# Fitting a nanobody to a response regulatory domain

An isoleucine projecting from a helix lay at the heart of this site, offering a hydrophobic handhold among charged neighbours. The target was a response regulatory domain-containing protein from Nitrospirota, and the binder was a nanobody.

Target sequence: MAEKILVVDDELLILSVIEKALSKEGYKIIKARNMEEFIISLRQAPFNMLITDVYMDWNTADGIISEVKEVSPSIKVLCMSGSADKSKKYPFIEKPFKISDLRKKVRDILDELS

Starting nanobody: EVQLQASGGGFVQPGGSLRLSCAASGSTLSSNIMGWFRQAPGKEREFVSAIAKSPPAFSYYADSVKGRFTISRDNSKNTVYLQMNSLRAEDTATYYCAPASTYGRSDDDDYWGQGTQVTVSS

In silico complex, binder last:
């Protein structure tokens, strides 16, 4: 029913901001800030979308994406990056970001035909 | 399907140590994260420790085992280990090794395999 989004970032404040912003739009938000929370979150697969930070102390974005694809092969991906680091493989949003830009980016990606 | 064989369990007194091994066989794993999980009788399977295969090979532990357990891997042997020190009665369980994605797919024993029994008792 509600589209389910997994959000991975090691900063609790960022996770909180994203959850609040996207939950108001009707998405179900699953948050993970470390490896244990990430592994536990996989029990809630399948997901419609993964939003992941590019930099994490406990894994790489490519590693996270690979794991999520094992349980959600058609997952849509949005990377979050700082000004110096940009993914060329996946759509991205630069930190810091406006809530309106996040909401639009998420809806646009989810509406793309795969 | 992944064929993983956990071994090294046994009987030990509180405060003792055991080293578990997990050898991959058959097909190459697609999972970036390998984990140790455990299940005590009448309880749900729970996360114990995990190690990422991608550089850096970062490791992580459940709070209940931090400082007592150490996960490691030997790339030459395609094997993951769990060194368990300062064992307690509450560590008694069947221990399983699996890719992280297995935890997201099913609690069905067919996905988890046989496991290795660890019993901590005086």
């Amino acid at each position: 029913m509600a589209e389910k989004i997994l959000v991975v970032d090691d900063e609790l404040l960022i996770l909180s901001v994203i959850e609040k912003a996207l939950s108001k739009e009707g998405y179900k938000i699953i948050k993970a800030r470390n490896m244990e929370e990430f592994i536990i979150s996989l029990r809630q697969a399948p997901f419609n979308m993964l939003i992941t930070d590019v930099y994490m102390d406990w894994n790489t974005a490519d590693g996270i994406i690979s794991e999520v694809k094992e349980v959600s092969p058609s997952i849509k991906v949005l990377c979050m990056s700082g000004s110096a680091d940009k993914s060329k493989k996946y759509p991205f949003i630069e930190k810091p970001f406006k809530i309106s830009d996040l909401r639009k980016k998420v809806r646009d990606i989810l509406d793309e035909l795969s | 399907e992944v064929q993983l064989q956990a071994s090294g369990g046994g009987f030990v007194q509180p405060g003792g140590s055991l080293r578990l091994s997990c050898a991959a066989s058959g097909s190459t794993l697609s999972s970036n994260i390998m984990g140790w999980f455990r299940q005590a009788p009448g309880k749900e399977r729970e996360f114990v420790s995990a190690i990422a295969k991608s550089p850096p090979a970062f490791s992580y532990y459940a709070d209940s085992v931090k400082g007592r357990f150490t996960i490691s891997r030997d790339n030459s042997k395609n094997t993951v280990y769990l060194q368990m020190n300062s064992l307690r009665a509450e560590d008694t369980a069947t221990y399983y090794c699996a890719p992280a994605s297995t935890y997201g797919r099913s609690d069905d024993d067919d996905y988890w395999g046989q496991g290795t029994q660890v019993t901590v008792s005086s």

All structures were computed, and every verdict on binding came from a prediction about the interface, with nothing measured. Numbering runs sequentially along each chain, without an antibody scheme.

That isoleucine, target I39, initially met binder framework residues F37 and F47, along with A100 and Y103 in CDR3, the third binding loop. CDR1 gathered around target E67, while CDR2 reached target M35 and the loop bearing W58. Each trial made substitutions in the reference, meaning the best nanobody so far.

## Trial 1

Three CDR3 substitutions, A to I at position 100, G to A at 104 and S to P at 106, were predicted to boost binding. Where A100 had touched only target I39, I100 also reached F38 and E67. A104 settled against target L42, which glycine had merely grazed, and P106 met target R43, where serine had lacked a steady partner. Fuller nonpolar packing probably outweighed contacts lost at binder I33 and Y60. This design became the reference.

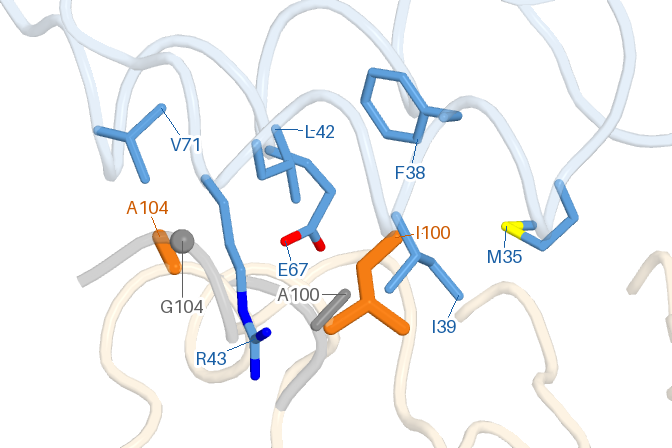
A to I at 100 and G to A at 104 near target F38, I39 and L42, with old side chains gray, new ones orange and target residues blue. The close-ups each come from a single predicted structure, whose polar contacts are dashed; the discussion ignores those that don't recur across predictions.

## Trial 2

F to W at position 58 in CDR2, Y to F at 103 and P to Y at 106 were predicted to diminish binding. Each new ring kept its predecessor's packing partners, but position 103 lost its backbone hydrogen bond to target R43. That bond did not involve the tyrosine hydroxyl, so the loop may have shifted.

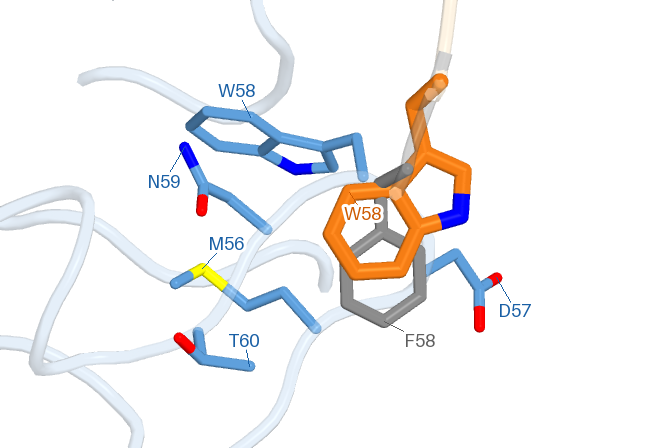
F to W at binder position 58, beside target W58 and N59.

## Trial 3

The substitutions were A to S at position 52 in CDR2, Y to E at 103 and A to E at 104. They were predicted to diminish binding greatly, and no reliable pose emerged. Binder Y103 and A104 had covered target I39, I40 and L42, a greasy surface probably ill suited to carboxylates.

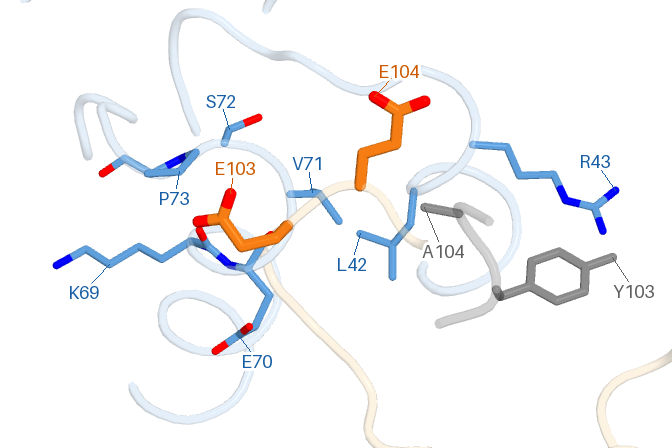
Y to E at 103 and A to E at 104, overlaid on the reference pose near target L42 and R43.

## Trial 4

Changing I to L at position 100, Y to F at 103 and P to N at 106 was predicted to diminish binding sharply. L100 kept target I39 but lost F38 and E67, F103 lost target I40, and N106 only brushed target R43. Leucine matches isoleucine in size but branches farther from the backbone, so shape may have mattered.

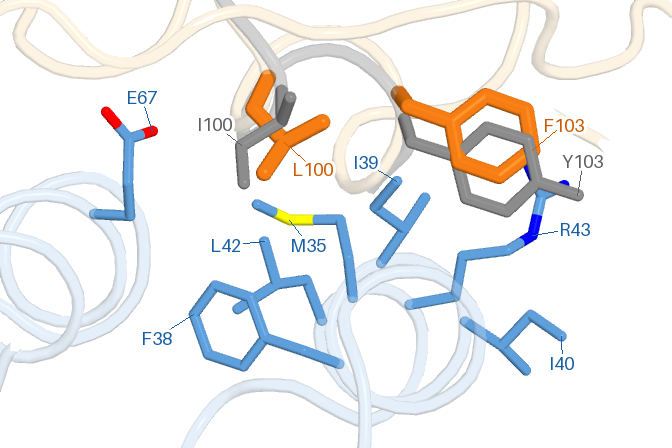
I to L at 100 and Y to F at 103, with target F38, I39, I40 and E67.

## Trial 5

Together, F to Y at position 58, I to W at 100 and Y to V at 103 were predicted to diminish binding severely. The nanobody could not be placed with confidence. Tryptophan may have crowded the space beside target F38 and I39, while valine offered less surface than the ring that had spanned target I39, I40 and R43.

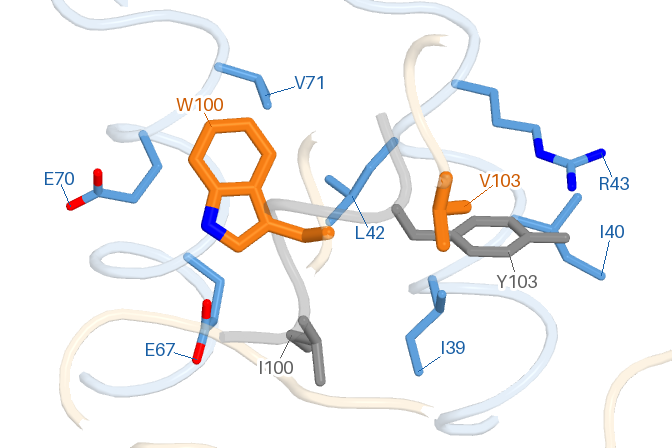
I to W at 100 and Y to V at 103 near target I39, I40 and R43.

## Trial 6

S to F at position 31 and N to D at 32, both in CDR1, accompanied A to L at 104. The set was predicted to diminish binding greatly and gave no dependable pose. Binder N32 had made a backbone hydrogen bond to target E67, so aspartate may have brought repulsion, though added bulk at either other position could also have contributed.

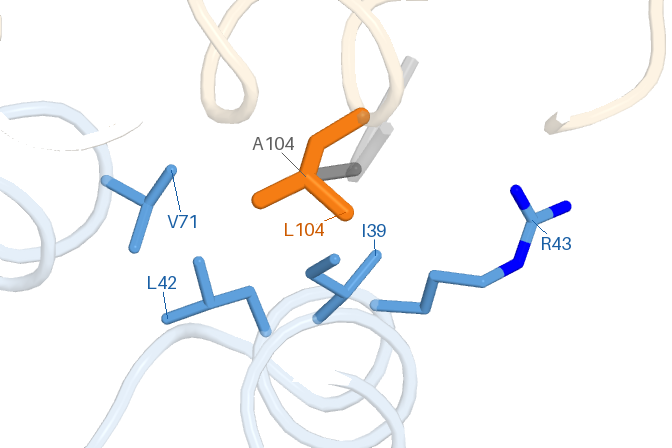
A to L at 104 among target I39, L42, R43 and V71.

## Trial 7

A CDR3 carrying I to N at position 100, S to K at 101 and Y to H at 103 was predicted to diminish binding steeply. Its placement was too uncertain to read new contacts. Binder I100 and Y103 had both rested on target I39, and more polar replacements plausibly covered it poorly.

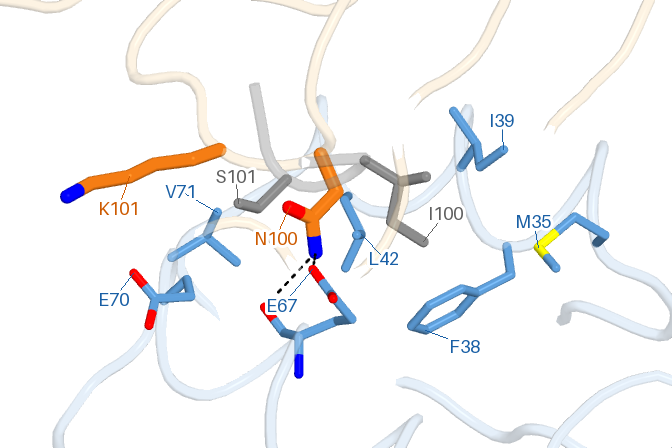
I to N at 100 and S to K at 101 beside target F38, I39 and E70.

## Trial 8

This trial combined S to R at position 31, I to L at 100 and A to V at 104, and was predicted to diminish binding. R31 gained a backbone hydrogen bond to target S66, L100 traded target E67 for M35, and V104 added target V71. However, binder Y103 lost target I40 and its backbone bond to R43. Local gains may have come at a neighbour's expense.

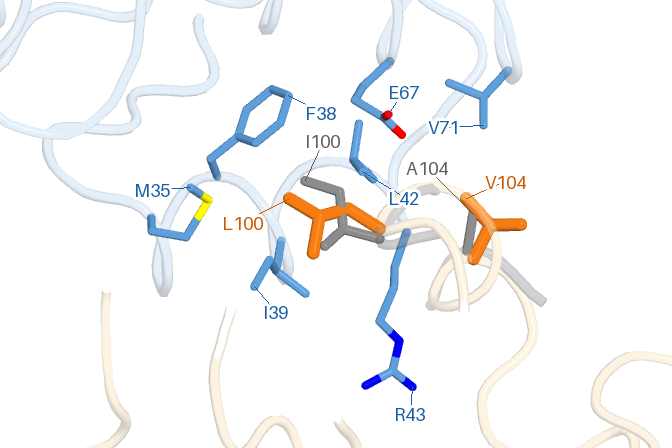
I to L at 100 and A to V at 104, with target M35, I39, L42 and V71.

## Trial 9

I to F at position 33 in CDR1, S to Y at 101 and Y to L at 103 were predicted to diminish binding. F33 lost target N59 and the backbone hydrogen bond to E67, while L103 lost target I40 and the bond to R43. Y101 simply stayed against target E70. Binder F58 and A104 also lost their packing, suggesting a wider shift.

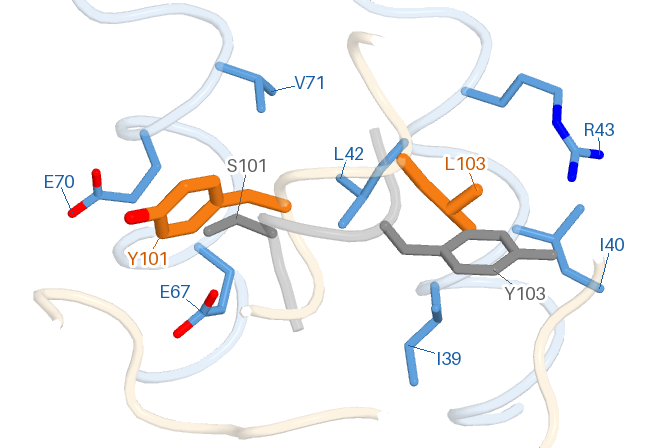
Y to L at 103 and S to Y at 101 near target I39, I40, R43 and E70.

## Trial 10

Substituting I to Y at position 33, A to F at 50 in CDR2 and I to A at 100 was predicted to diminish binding greatly. No trustworthy pose resulted. Binder I33 and A50 had both touched target M35, where two rings may have competed for room, and position 100 reverted to its shorter starting side chain.

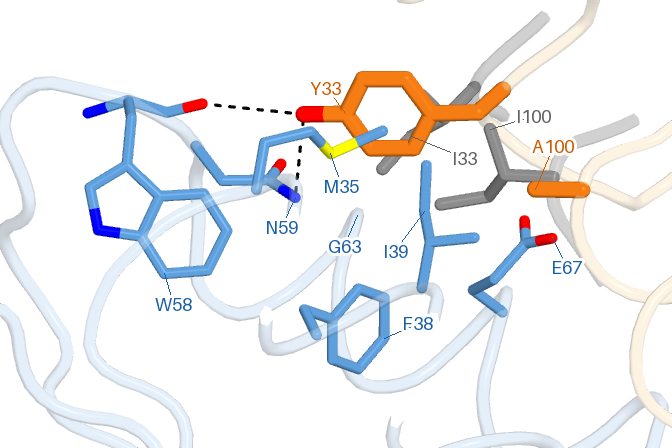
I to Y at 33 and I to A at 100 near target M35, F38, I39 and E67.

## Trial 11

The combination of I to K at position 33, Y to M at 103 and A to W at 104 was predicted to diminish binding severely. The complex remained uncertain. Any attraction between lysine and target E67 was apparently insufficient, perhaps because tryptophan could not fit where alanine had met target L42.

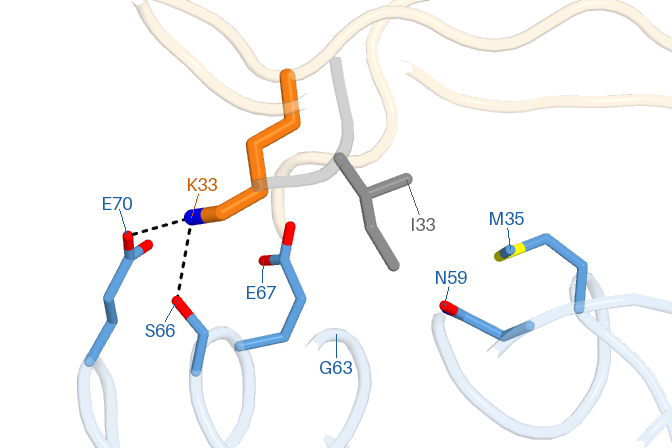
I to K at 33 beside target M35, N59 and E67.

## Trial 12

I to L at position 33, S to R at 101 and Y to R at 103 were predicted to diminish binding sharply, leaving no convincing pose. Although R101 might have paired with target E70, R103 put positive charge where tyrosine had lain against target R43, a possible source of repulsion.

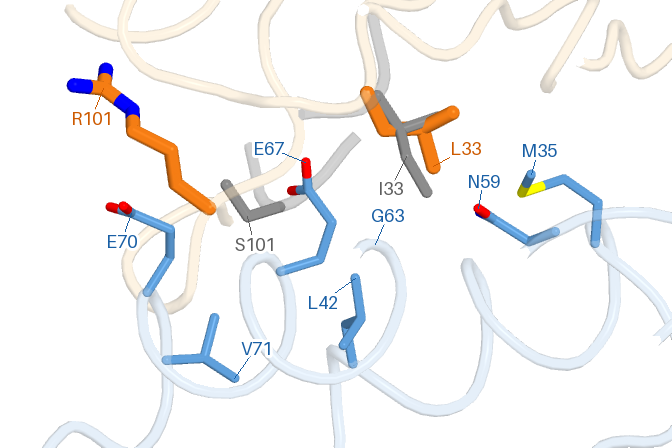
I to L at 33 and S to R at 101, overlaid on the reference pose near target M35, E67 and E70.

## Trial 13

Here I to N at position 33 joined A to F at 50 and S to I at 101. These were predicted to diminish binding greatly, and no reliable contacts could be read. As in trial 10, phenylalanine may have been too large beside target M35, but it was never tested alone.

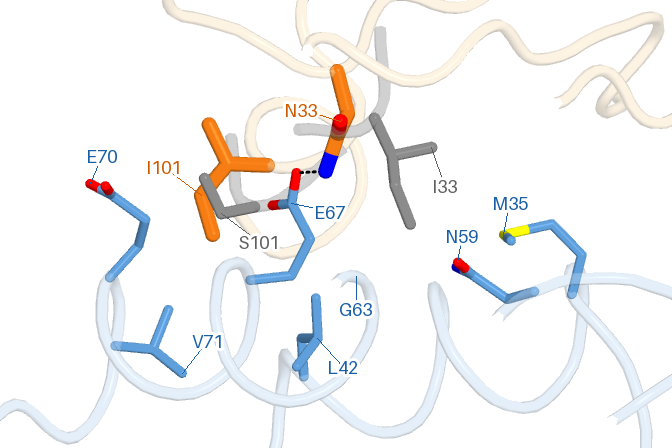
I to N at 33 and S to I at 101, with target M35, N59, E67 and E70.

## Trial 14

Introducing S to R at position 31, I to T at 100 and P to L at 106 was predicted to diminish binding steeply. R31 again formed a backbone bond to target S66, and T100 hydrogen-bonded to target E67 but lost F38. Target R43 scarcely met L106 and lost its backbone bond with binder Y103. The new polar contacts apparently could not repay these losses.

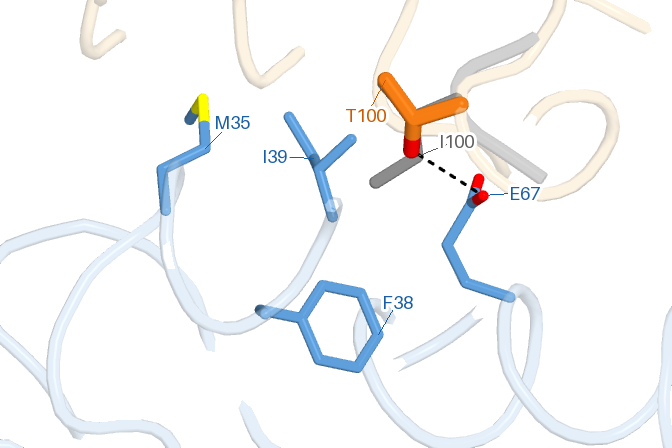
I to T at 100 among target M35, F38, I39 and E67.

## Trial 15

F to G at position 58, Y to R at 103 and P to F at 106 were predicted to diminish binding severely. With no dependable pose, only the old contacts offered clues. Glycine removed the ring that had rested on target W58 and N59, and arginine again risked repelling target R43.

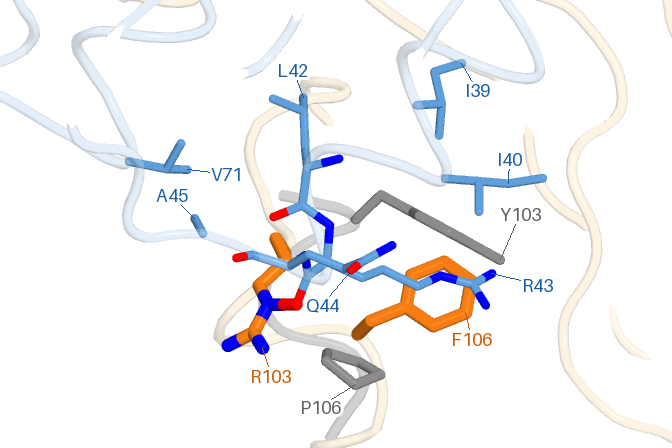
Y to R at 103 and P to F at 106 near target I39, I40 and R43.

## Trial 16

Together, I to E at position 33, S to G at 54 in CDR2 and S to A at 101 were predicted to boost binding. E33 gave up target M35, hydrogen-bonded to N59, lay against G63 and kept the backbone bond to E67. Position 54 still had no steady partner, and A101 stayed against target E70. Binder K53 and Y60 gained hydrogen bonds to target S66 and N34, respectively.

These polar contacts may have outweighed the cost of placing E33 close to the equally negative target E67. All three substitutions passed into the new reference.

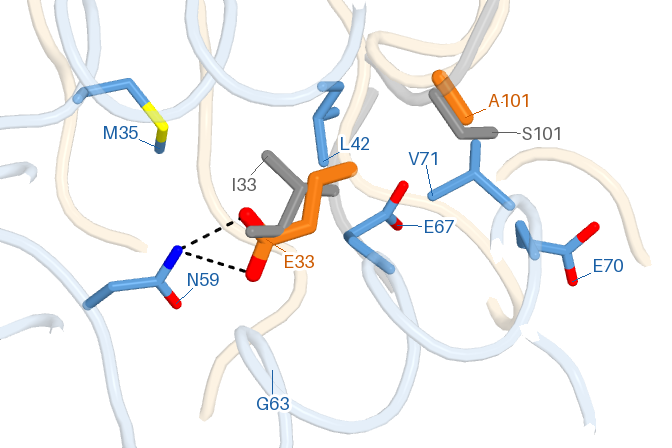
I to E at 33 and S to A at 101 beside target N59, G63, E67 and E70.

## Trial 17

Two reversions, E to I at position 33 and A to S at 101, plus I to V at 100, were predicted to diminish binding. I33 returned to target M35 but lost the hydrogen bond to N59, and binder K53 released target S66. S101 kept target E70, while the shorter V100 missed target F38. Either the polar losses or the reduced packing could have been responsible.

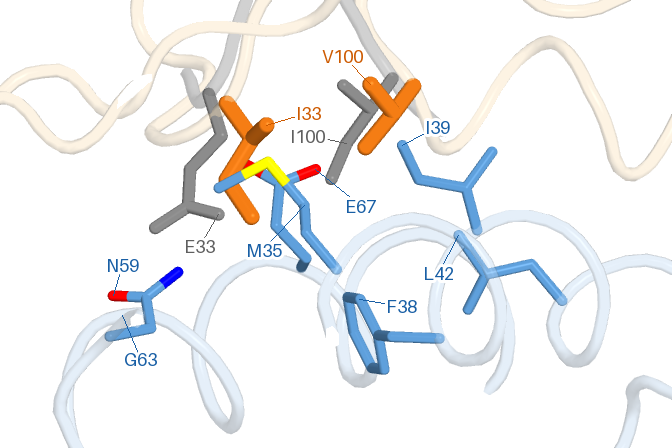
E to I at 33 and I to V at 100, with target M35, F38, N59 and E67.

## Trial 18

A to G at position 52, F to K at 58 and I to V at 100 were predicted to diminish binding greatly. G52 lost alanine's faint contacts, K58 exchanged packing on target N59 for a hydrogen bond to the target M56 backbone, and V100 retained only target I39. A salt bridge from binder D107 to target R43 seemingly could not offset the thinner packing.

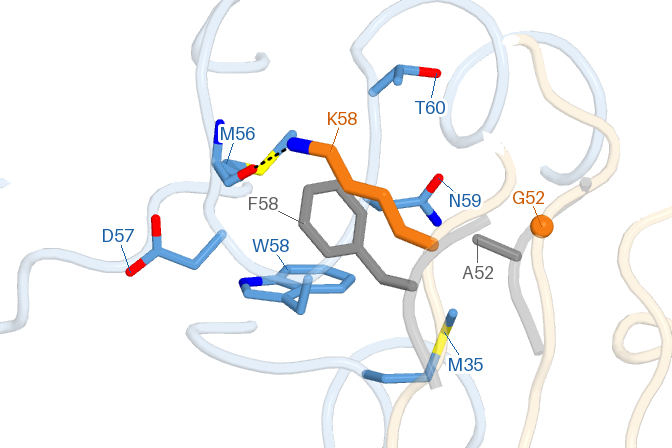
F to K at 58 and A to G at 52 beside target M56, D57, W58 and N59.

## What the target wants from a binder

The best design came from trial 16 and included the trial 1 substitutions. Together, those six changes were predicted to boost binding greatly over the start.

Final nanobody: EVQLQASGGGFVQPGGSLRLSCAASGSTLSSNEMGWFRQAPGKEREFVSAIAKGPPAFSYYADSVKGRFTISRDNSKNTVYLQMNSLRAEDTATYYCAPIATYARPDDDDYWGQGTQVTVSS

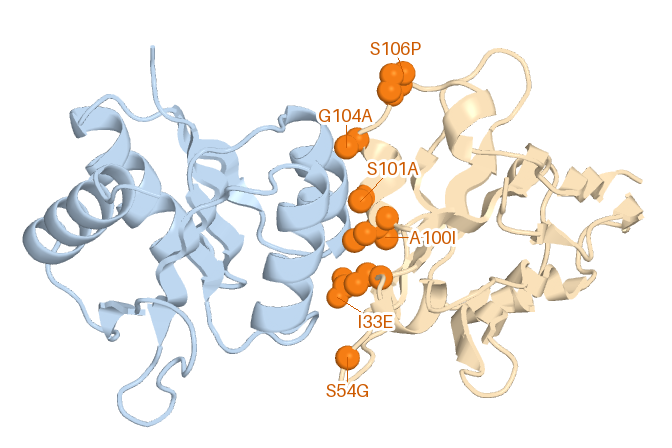
The whole final complex, with the target pale blue, the binder pale orange and side chains that differ from the start as orange spheres.

Because substitutions always came in groups, preferences at single positions remain inferences. The predictions favored closely fitted hydrophobic cover around target I39: binder F37 and F47, isoleucine at 100 reaching target F38, and tyrosine at 103 spanning target I39, I40 and R43. Small residues at 101 and 104 suited the edges by target E70 and L42.

Elsewhere, they favored alanine at 50 against target M35, phenylalanine at 58 along the target's D57 to N59 loop, and hydrogen bonds from binder E33, K53 and Y60 to target N59, S66 and N34, respectively. They disfavored every combination that replaced binder I100, Y103 or F58, or put bulky residues at 50, 101 or 104, even when new hydrogen bonds appeared.